Interviewer: The target is an integrase from Bradyrhizobium, possibly just one domain of it: MADEPRIDIGRYFEKHGRKPSGRGYWVFRIVSPLATARDHELRMPEEMAFKEACERALEVAALRKSTRIVLLPE

The starting minibinder is: SRPLTRRERREIRRLVRRYARRVRRASRAGALELIREFLRELERIGRKYGLQGNRAFSDTQSALYLFFFALLRQLFPGQ

Here is the predicted structure of the unmutated complex.
């Protein structure tokens, strides 16, 4: 099985009591594959649909060779 | 976090212009490699000026990731 990035929505759900949906200013943590390197906090510069934001986060994670993305609760 | 200085912004702007020009002339695979190079160069600027953890710099990195992917989608539609 190829490793593909997963978007962990658990912290968002814990804070908001619902799954992410609709439009927003989404913030993701792109987790570094190396323990010695900083994670990157990807803050969307404009309001967009959650699905679109996820697509952007997956692109950035691929560039950073990250397999773990966390949706931050804002 | 402090705002970026004029020198920092100018250096980043020059880097963006150089890489955008190169990306517009590349194949899709070449463009992806150029974007990776750009991001490494941008991180070098961050280290040069001690900008790790600076909010304005992090926001700039985020905007520039999205700018280059938007450019890639414009140049290679259907991907």
């Amino acid at each position: 099985m190829a490793d593909e990035p997963r978007i962990d929505i658990g912290r968002y759900f814990e804070k908001h009591g619902r799954k992410p949906s609709g439009r927003g200013y989404w913030v993701f943590r792109i987790v570094s594959p190396l323990a010695t390197a900083r994670d990157h906090e990807l803050r969307m510069p404009e309001e967009m649909a959650f699905k679109e934001a996820c697509e952007r986060a997956l692109e950035v994670a691929a560039l950073r060779k990250s397999t773990r993305i966390v949706l931050l609760p804002e | 976090s402090r705002p970026l200085t004029r020198r920092e912004r100018r250096e980043i702007r020059r880097l963006v212009r150089r890489y955008a020009r190169r990306v517009r002339r590349a194949s899709r695979a070449g463009a992806l490699e150029l974007i990776r190079e750009f991001l490494r160069e941008l991180e070098r600027i961050g280290r040069k000026y001690g900008l790790q953890g600076n909010r304005a710099f992090s926001d700039t990195q985020s905007a520039l990731y999205l700018f280059f992917f938007a450019l890639l989608r414009q140049l290679f539609p259907g991907q």

Designer: All structures and outcomes here come from computer prediction, and none has been tested experimentally.

Interviewer: What would you expect the binder replacement E43S to do to binding strength?

Designer: Probably weaken it. E43, on the binder's second helix, forms a salt bridge with the target's R64. Serine is short and uncharged, and the mutant has no reliable docked position, which suggests that this charge pair helps hold the binder in place.

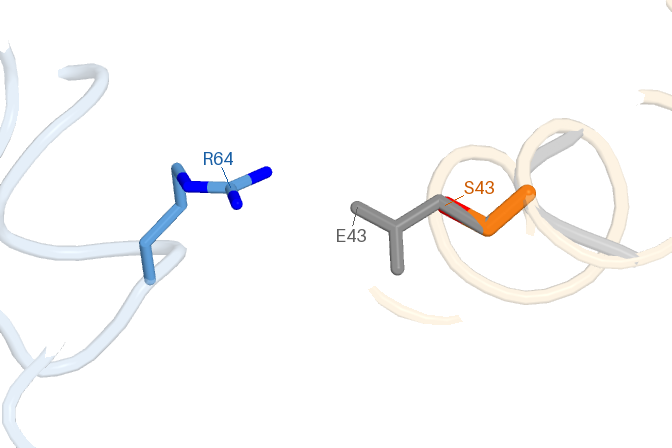
E43S near the target's R64, with the mutant overlaid on the earlier pose, the old side chain gray, the new one orange and target residues blue. In every panel, a dashed line is a polar contact in that particular model; only those that persist from model to model count as bonds in the text.

Interviewer: Y65W, on the binder's third helix: keep or toss?

Designer: Toss; predicted binding worsens. Y65 lies against the target's H40, V60 and R64 and hydrogen-bonds to R64. With tryptophan, the placement of the binder becomes uncertain. The larger ring system may not fit, and it lacks tyrosine's hydroxyl.

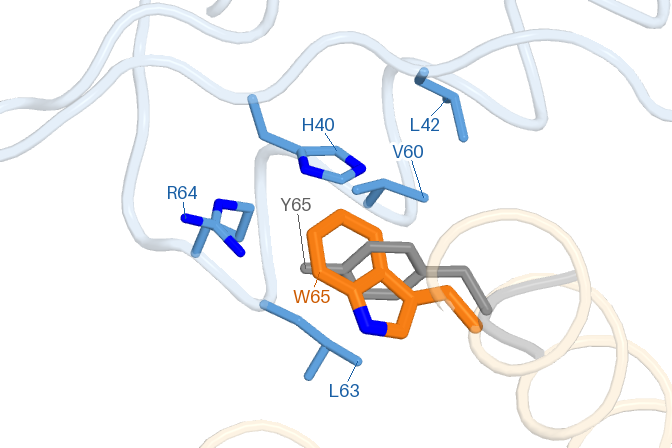
Y65W with the target's H40, L42, V60, L63 and R64.

Interviewer: How would binding shift if the binder took on R55A and D59G?

Designer: It would likely weaken. Both positions on the third helix face the target's R43: R55 rests against it despite their like charges, and D59 forms a salt bridge with it. The mutant cannot be docked with confidence. Losing the bridge or putting flexible glycine in a helix could be responsible, but I can't separate the two replacements.

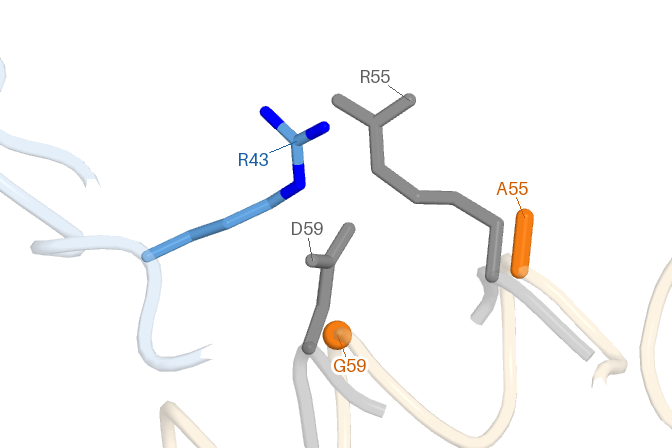
R55A and D59G beside the target's R43.

Interviewer: Does R36E disrupt the binder's association with the target?

Designer: No, predicted association is about the same. On the second helix, either side chain leans on the target's L63, and glutamate adds a salt bridge to the target's K65. That pairing brings no clear benefit, so the starting design remains the incumbent.

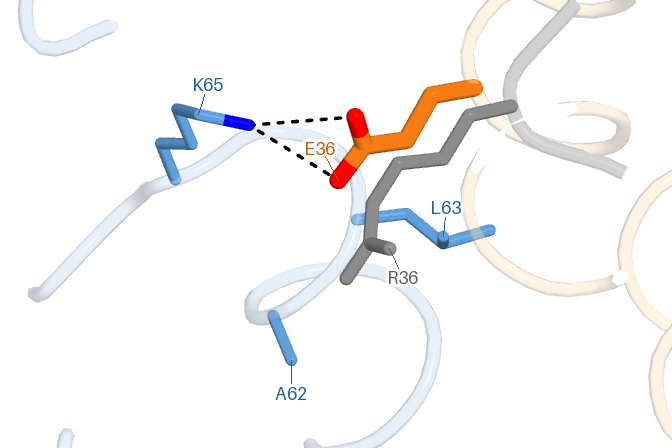
R36E with the target's A62, L63 and K65.

Interviewer: What do you expect from L66F?

Designer: Probably little change in binding. L66, on the third helix, sits against the target's P45 and R56. Phenylalanine keeps those neighbors and also reaches the target's L42 and M44. There seems to be room for a ring, but no reward for it, and leucine stays.

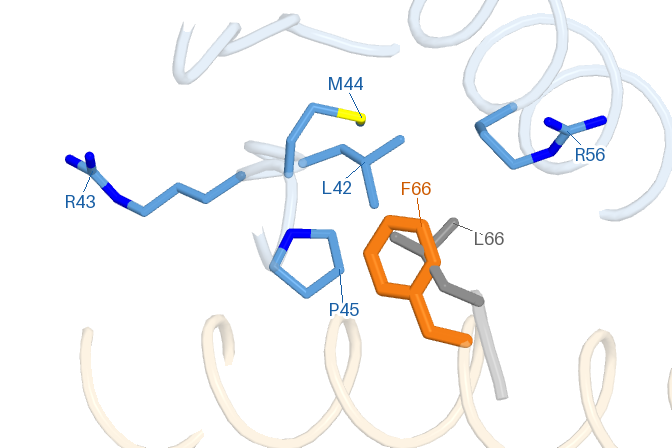
L66F among the target's L42, R43, M44, P45 and R56.

Interviewer: Would you keep or toss F38H?

Designer: Keep; modelled binding improves, and this mutant becomes the incumbent. Position 38 is on the binder's second helix, and neither side chain makes lasting contact with the target. The contacts don't explain the gain, though a more polar residue might suit the binder's own fold.

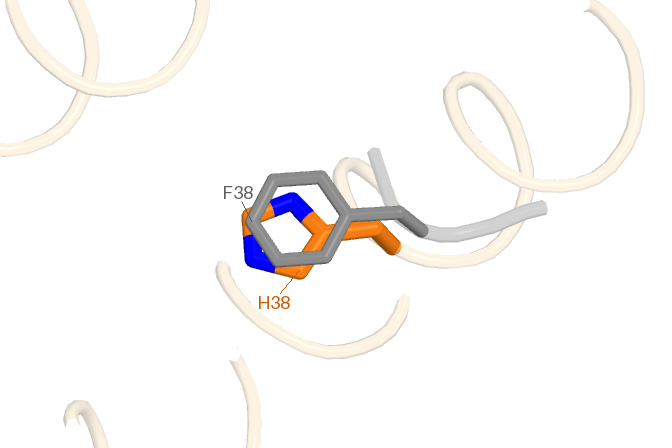
F38H, with no target residue near enough to draw.

Interviewer: How would binding respond to L66M?

Designer: It would probably strengthen, so M66 joins H38 in the incumbent. Methionine touches the target's P45 and R56, just as leucine does. Its flexible, unbranched chain may settle more comfortably in this design, but that is only an inference.

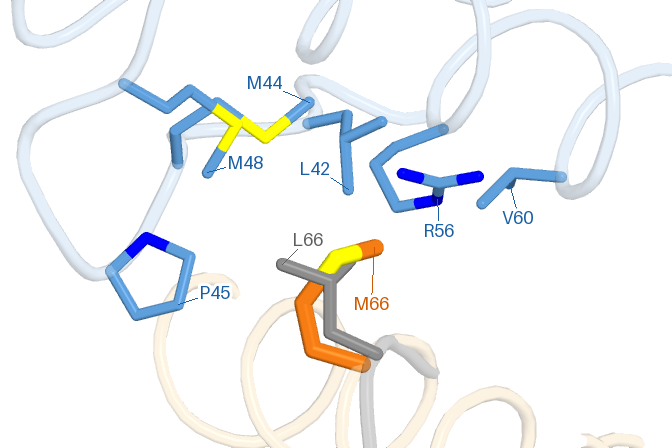
L66M with the target's L42, M44, P45, M48, R56 and V60.

Interviewer: Does R55Y disturb the association?

Designer: Yes, it is predicted to, and the incumbent stands. The binder's R55 sits near the target's R43, so tyrosine removes a potential repulsion. But the binder docks differently, with Y55 only grazing the target's R38. The loss may reflect that rearrangement more than any local contact.

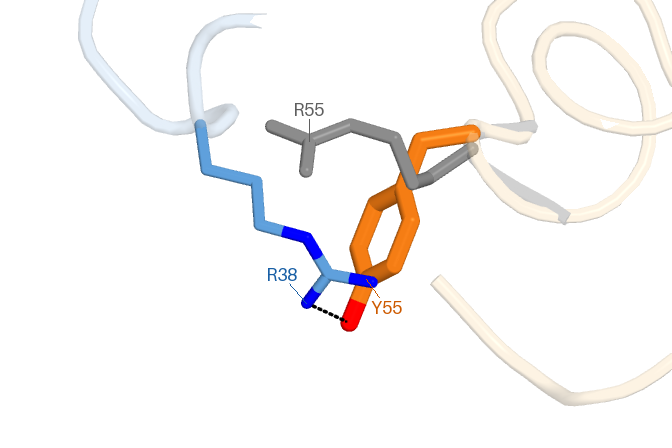
R55Y and the target's R38, with the old binder overlaid on the new pose.

Interviewer: What should D59E do to the strength of binding?

Designer: Probably weaken it, so D59 stays. Glutamate has the same charge and still touches the target's R43, but the salt bridge is gone. The binder's S62 also comes against R43 and loses its hydrogen bond to the target's H40. The extra methylene seems to spoil the geometry of this polar cluster.

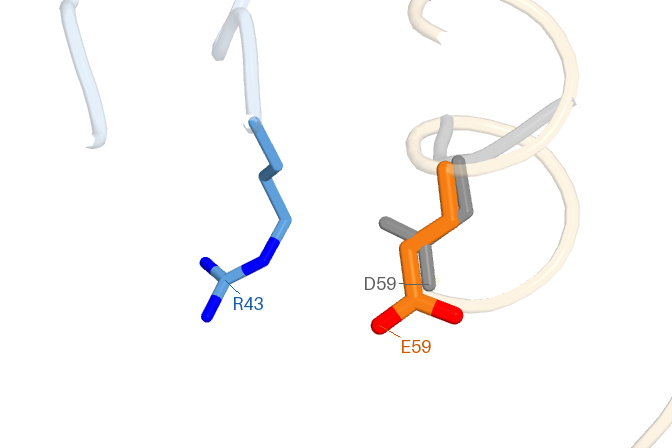
D59E beside the target's R43.

Interviewer: Q52R with S62N: keep or toss?

Designer: Either; predicted binding hardly moves, and the incumbent is retained. In the binder's loop, R52 touches the target's R38 as Q52 does, but brings like charges together. On the third helix, S62 hydrogen-bonds to the target's H40 and the backbone of E41 and R43. N62 loses the bond to R43, keeps the others and meets the target's L42.

Elsewhere, the binder's I35 gains contact with the target's L63, while the binder's S58 loses its hydrogen bond to the target's E41 backbone and D59 loses its salt bridge. The gains and losses may cancel.

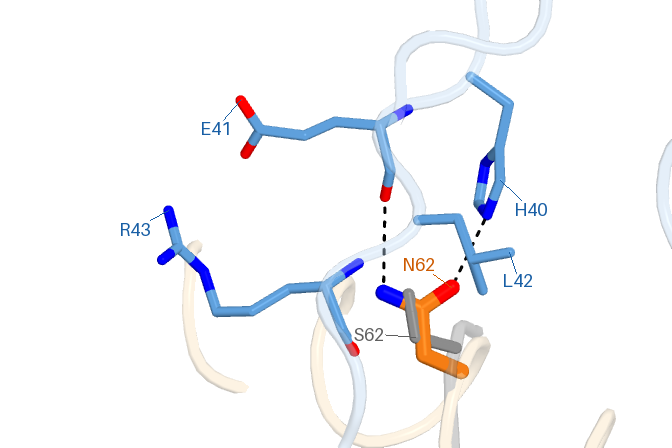
S62N with the target's H40, E41, L42 and R43.

Interviewer: How would binding shift with G53D and F69A?

Designer: It would probably strengthen, and both enter the incumbent. G53, in the binder's loop, only brushes the target's R38, whereas aspartate forms a salt bridge with it. On the third helix, F69 covers the target's E59 and L63, while the small alanine reaches only E59.

The binder's I35 now meets L63, and its R36 hydrogen-bonds to the target's A62 backbone, though close to the target's positive K65. The binder's S58 loses its bond to the E41 backbone, and Y65 loses touch with L63. The new bridge or a resettling of the helices could help, but neither replacement can be credited alone.

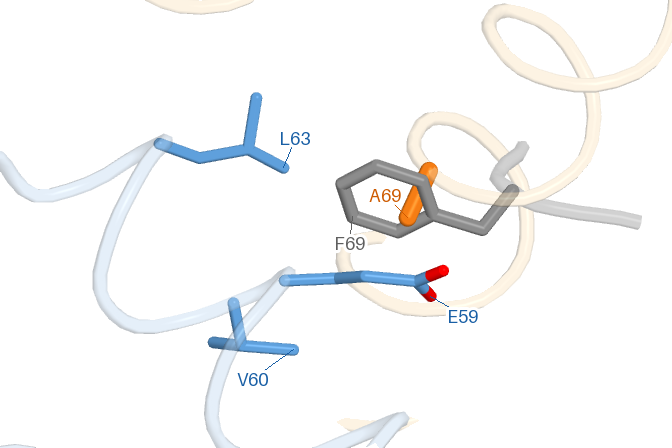
F69A with the target's E59, V60 and L63.

Interviewer: Does M66L disrupt the association?

Designer: No, it is predicted to promote it, and leucine returns to the incumbent. Here M66 contacts the target's L42, M44, P45 and R56, and leucine keeps all but M44, so the contacts don't account for the gain. Since the opposite swap helps before D53 and A69 arrive, the preference appears to depend on the surrounding design.

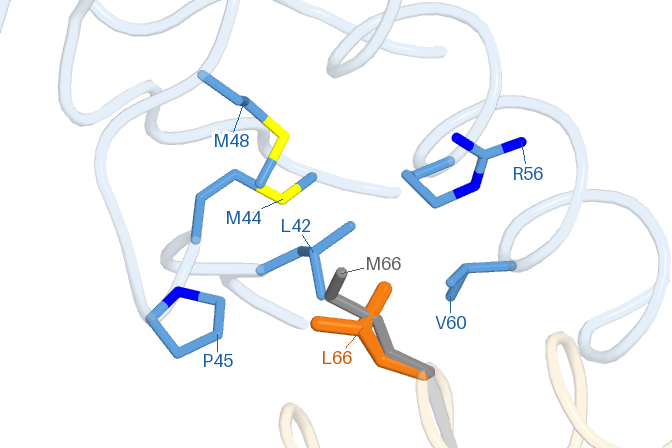
M66L with the target's L42, M44, P45, M48, R56 and V60.

Interviewer: What would you expect of L39F?

Designer: Probably stronger binding, and it is carried forward. L39, on the second helix, scarcely reaches the target's L63, and phenylalanine has no consistent target contact at all. However, the binder's S62 gains contact with the target's L42, and its L66 with the target's M44. The ring may act indirectly, by adjusting how the third helix sits.

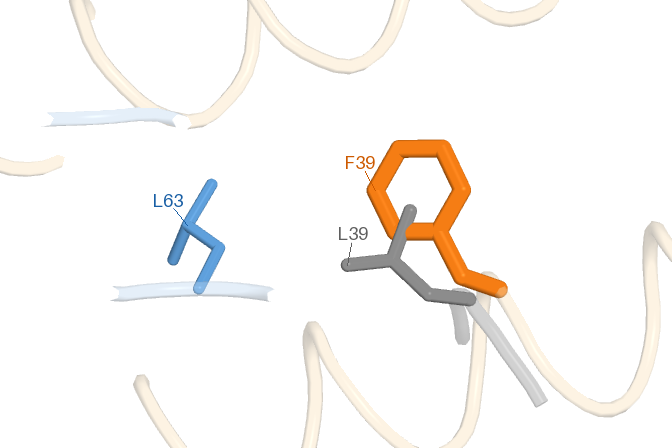
L39F near the target's L63.

Interviewer: R55Y on this incumbent: keep or toss?

Designer: Either; computed binding is about unchanged, so R55 stays. Tyrosine gives up both the packing against the target's R43 and the like-charge encounter, making no stable target contact, while the binder's Q52 comes against the target's R38. The same replacement is predicted to hurt the earlier design, so its cost seems to depend on context.

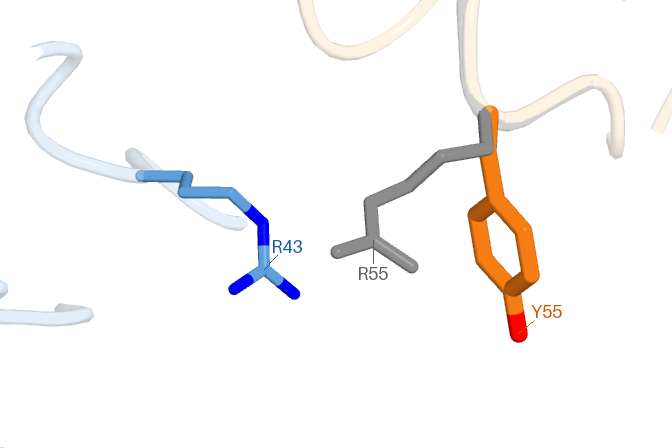
R55Y near the target's R43.

Interviewer: How would binding change if the binder took on S58N and A69Y?

Designer: It would likely weaken a great deal, and neither is adopted. On the third helix, S58 only skims the target's H40 and E41, while asparagine hydrogen-bonds to H40 and the E41 backbone. Y69 touches the target's E59, as alanine does. The binder's Q52 gains contact with the target's R38, but its L66 loses the target's L42 and M44, and its R73 moves away from the target's like-charged R56.

One or both larger side chains may prop the helix away from the hydrophobic patch. Size at 69 isn't a sufficient explanation, since earlier designs accommodate phenylalanine there.

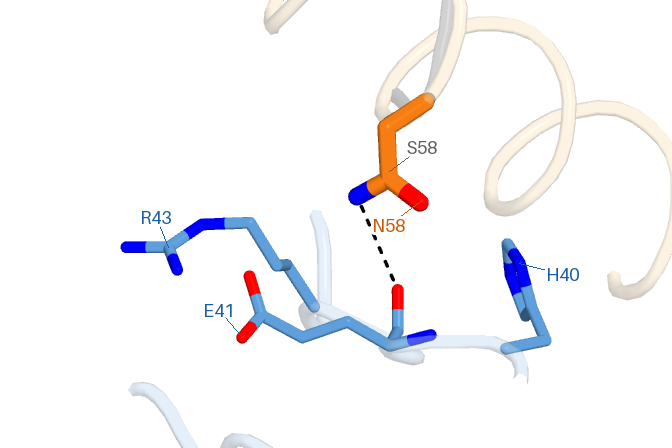
S58N with the target's H40, E41 and R43.

Interviewer: Does Y65E disrupt the association?

Designer: Yes, the prediction is that it does, so Y65 stays. Tyrosine lies across the target's H40, V60, L63 and R64 and hydrogen-bonds to R64. Glutamate gains a salt bridge to R64 and a hydrogen bond to H40, but no longer reaches L63. The binder's S62 also loses its bond to H40, and A69 its contact with the target's E59. The new polar interactions apparently cannot make up for the ring on this partly hydrophobic surface.

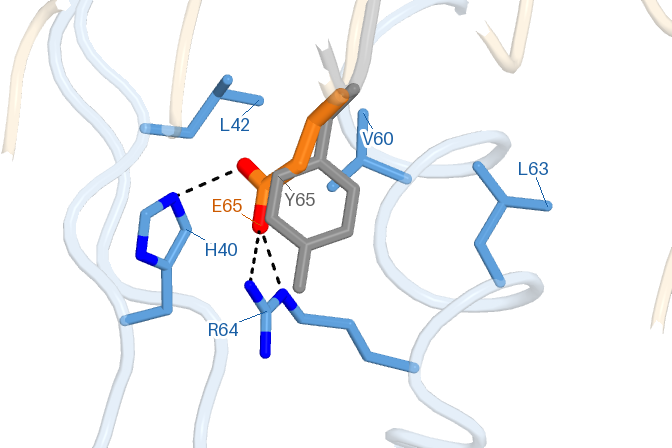
Y65E with the target's H40, L42, V60, L63 and R64.

Interviewer: Which design is best overall?

Designer: The one carrying F38H, L39F, G53D and F69A, with leucine restored at 66. It is predicted to bind far better than the starting design, and its modelled interface is confident.

Its sequence is: SRPLTRRERREIRRLVRRYARRVRRASRAGALELIREHFRELERIGRKYGLQDNRAFSDTQSALYLFFAALLRQLFPGQ

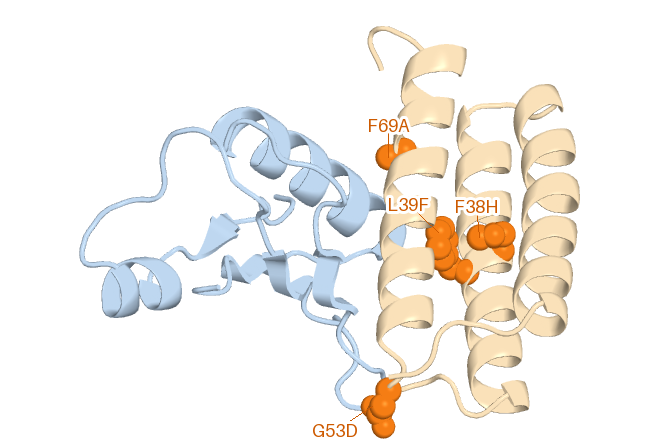
The final complex, with the target pale blue, the binder pale orange and the side chains that differ from the start as orange spheres.

Interviewer: What does this target want from a binder?

Designer: The predictions favor acidic side chains facing its arginines: the binder's E43 for the target's R64, D59 for R43 and, less certainly, D53 for R38. At the center, they favor tyrosine at binder position 65, across the target's H40, V60, L63 and R64, and a hydrophobic residue at 66, against the target's L42, M44, P45 and R56. The binder's S62 supplies hydrogen bonds to the target's H40 and the neighboring backbone.

At the edges, the binder's I35 and R36 cover the target's L63, while its A69 and R73 meet the target's E59. Histidine at binder position 38 and phenylalanine at 39 are favored without lasting target contact.

The predictions argue against serine at binder position 43, glutamate at 59, tryptophan or glutamate at 65, and the pairs R55A with D59G and S58N with A69Y. An added salt bridge or hydrogen bond is no guarantee of better predicted binding, particularly when it comes at the cost of the central packing.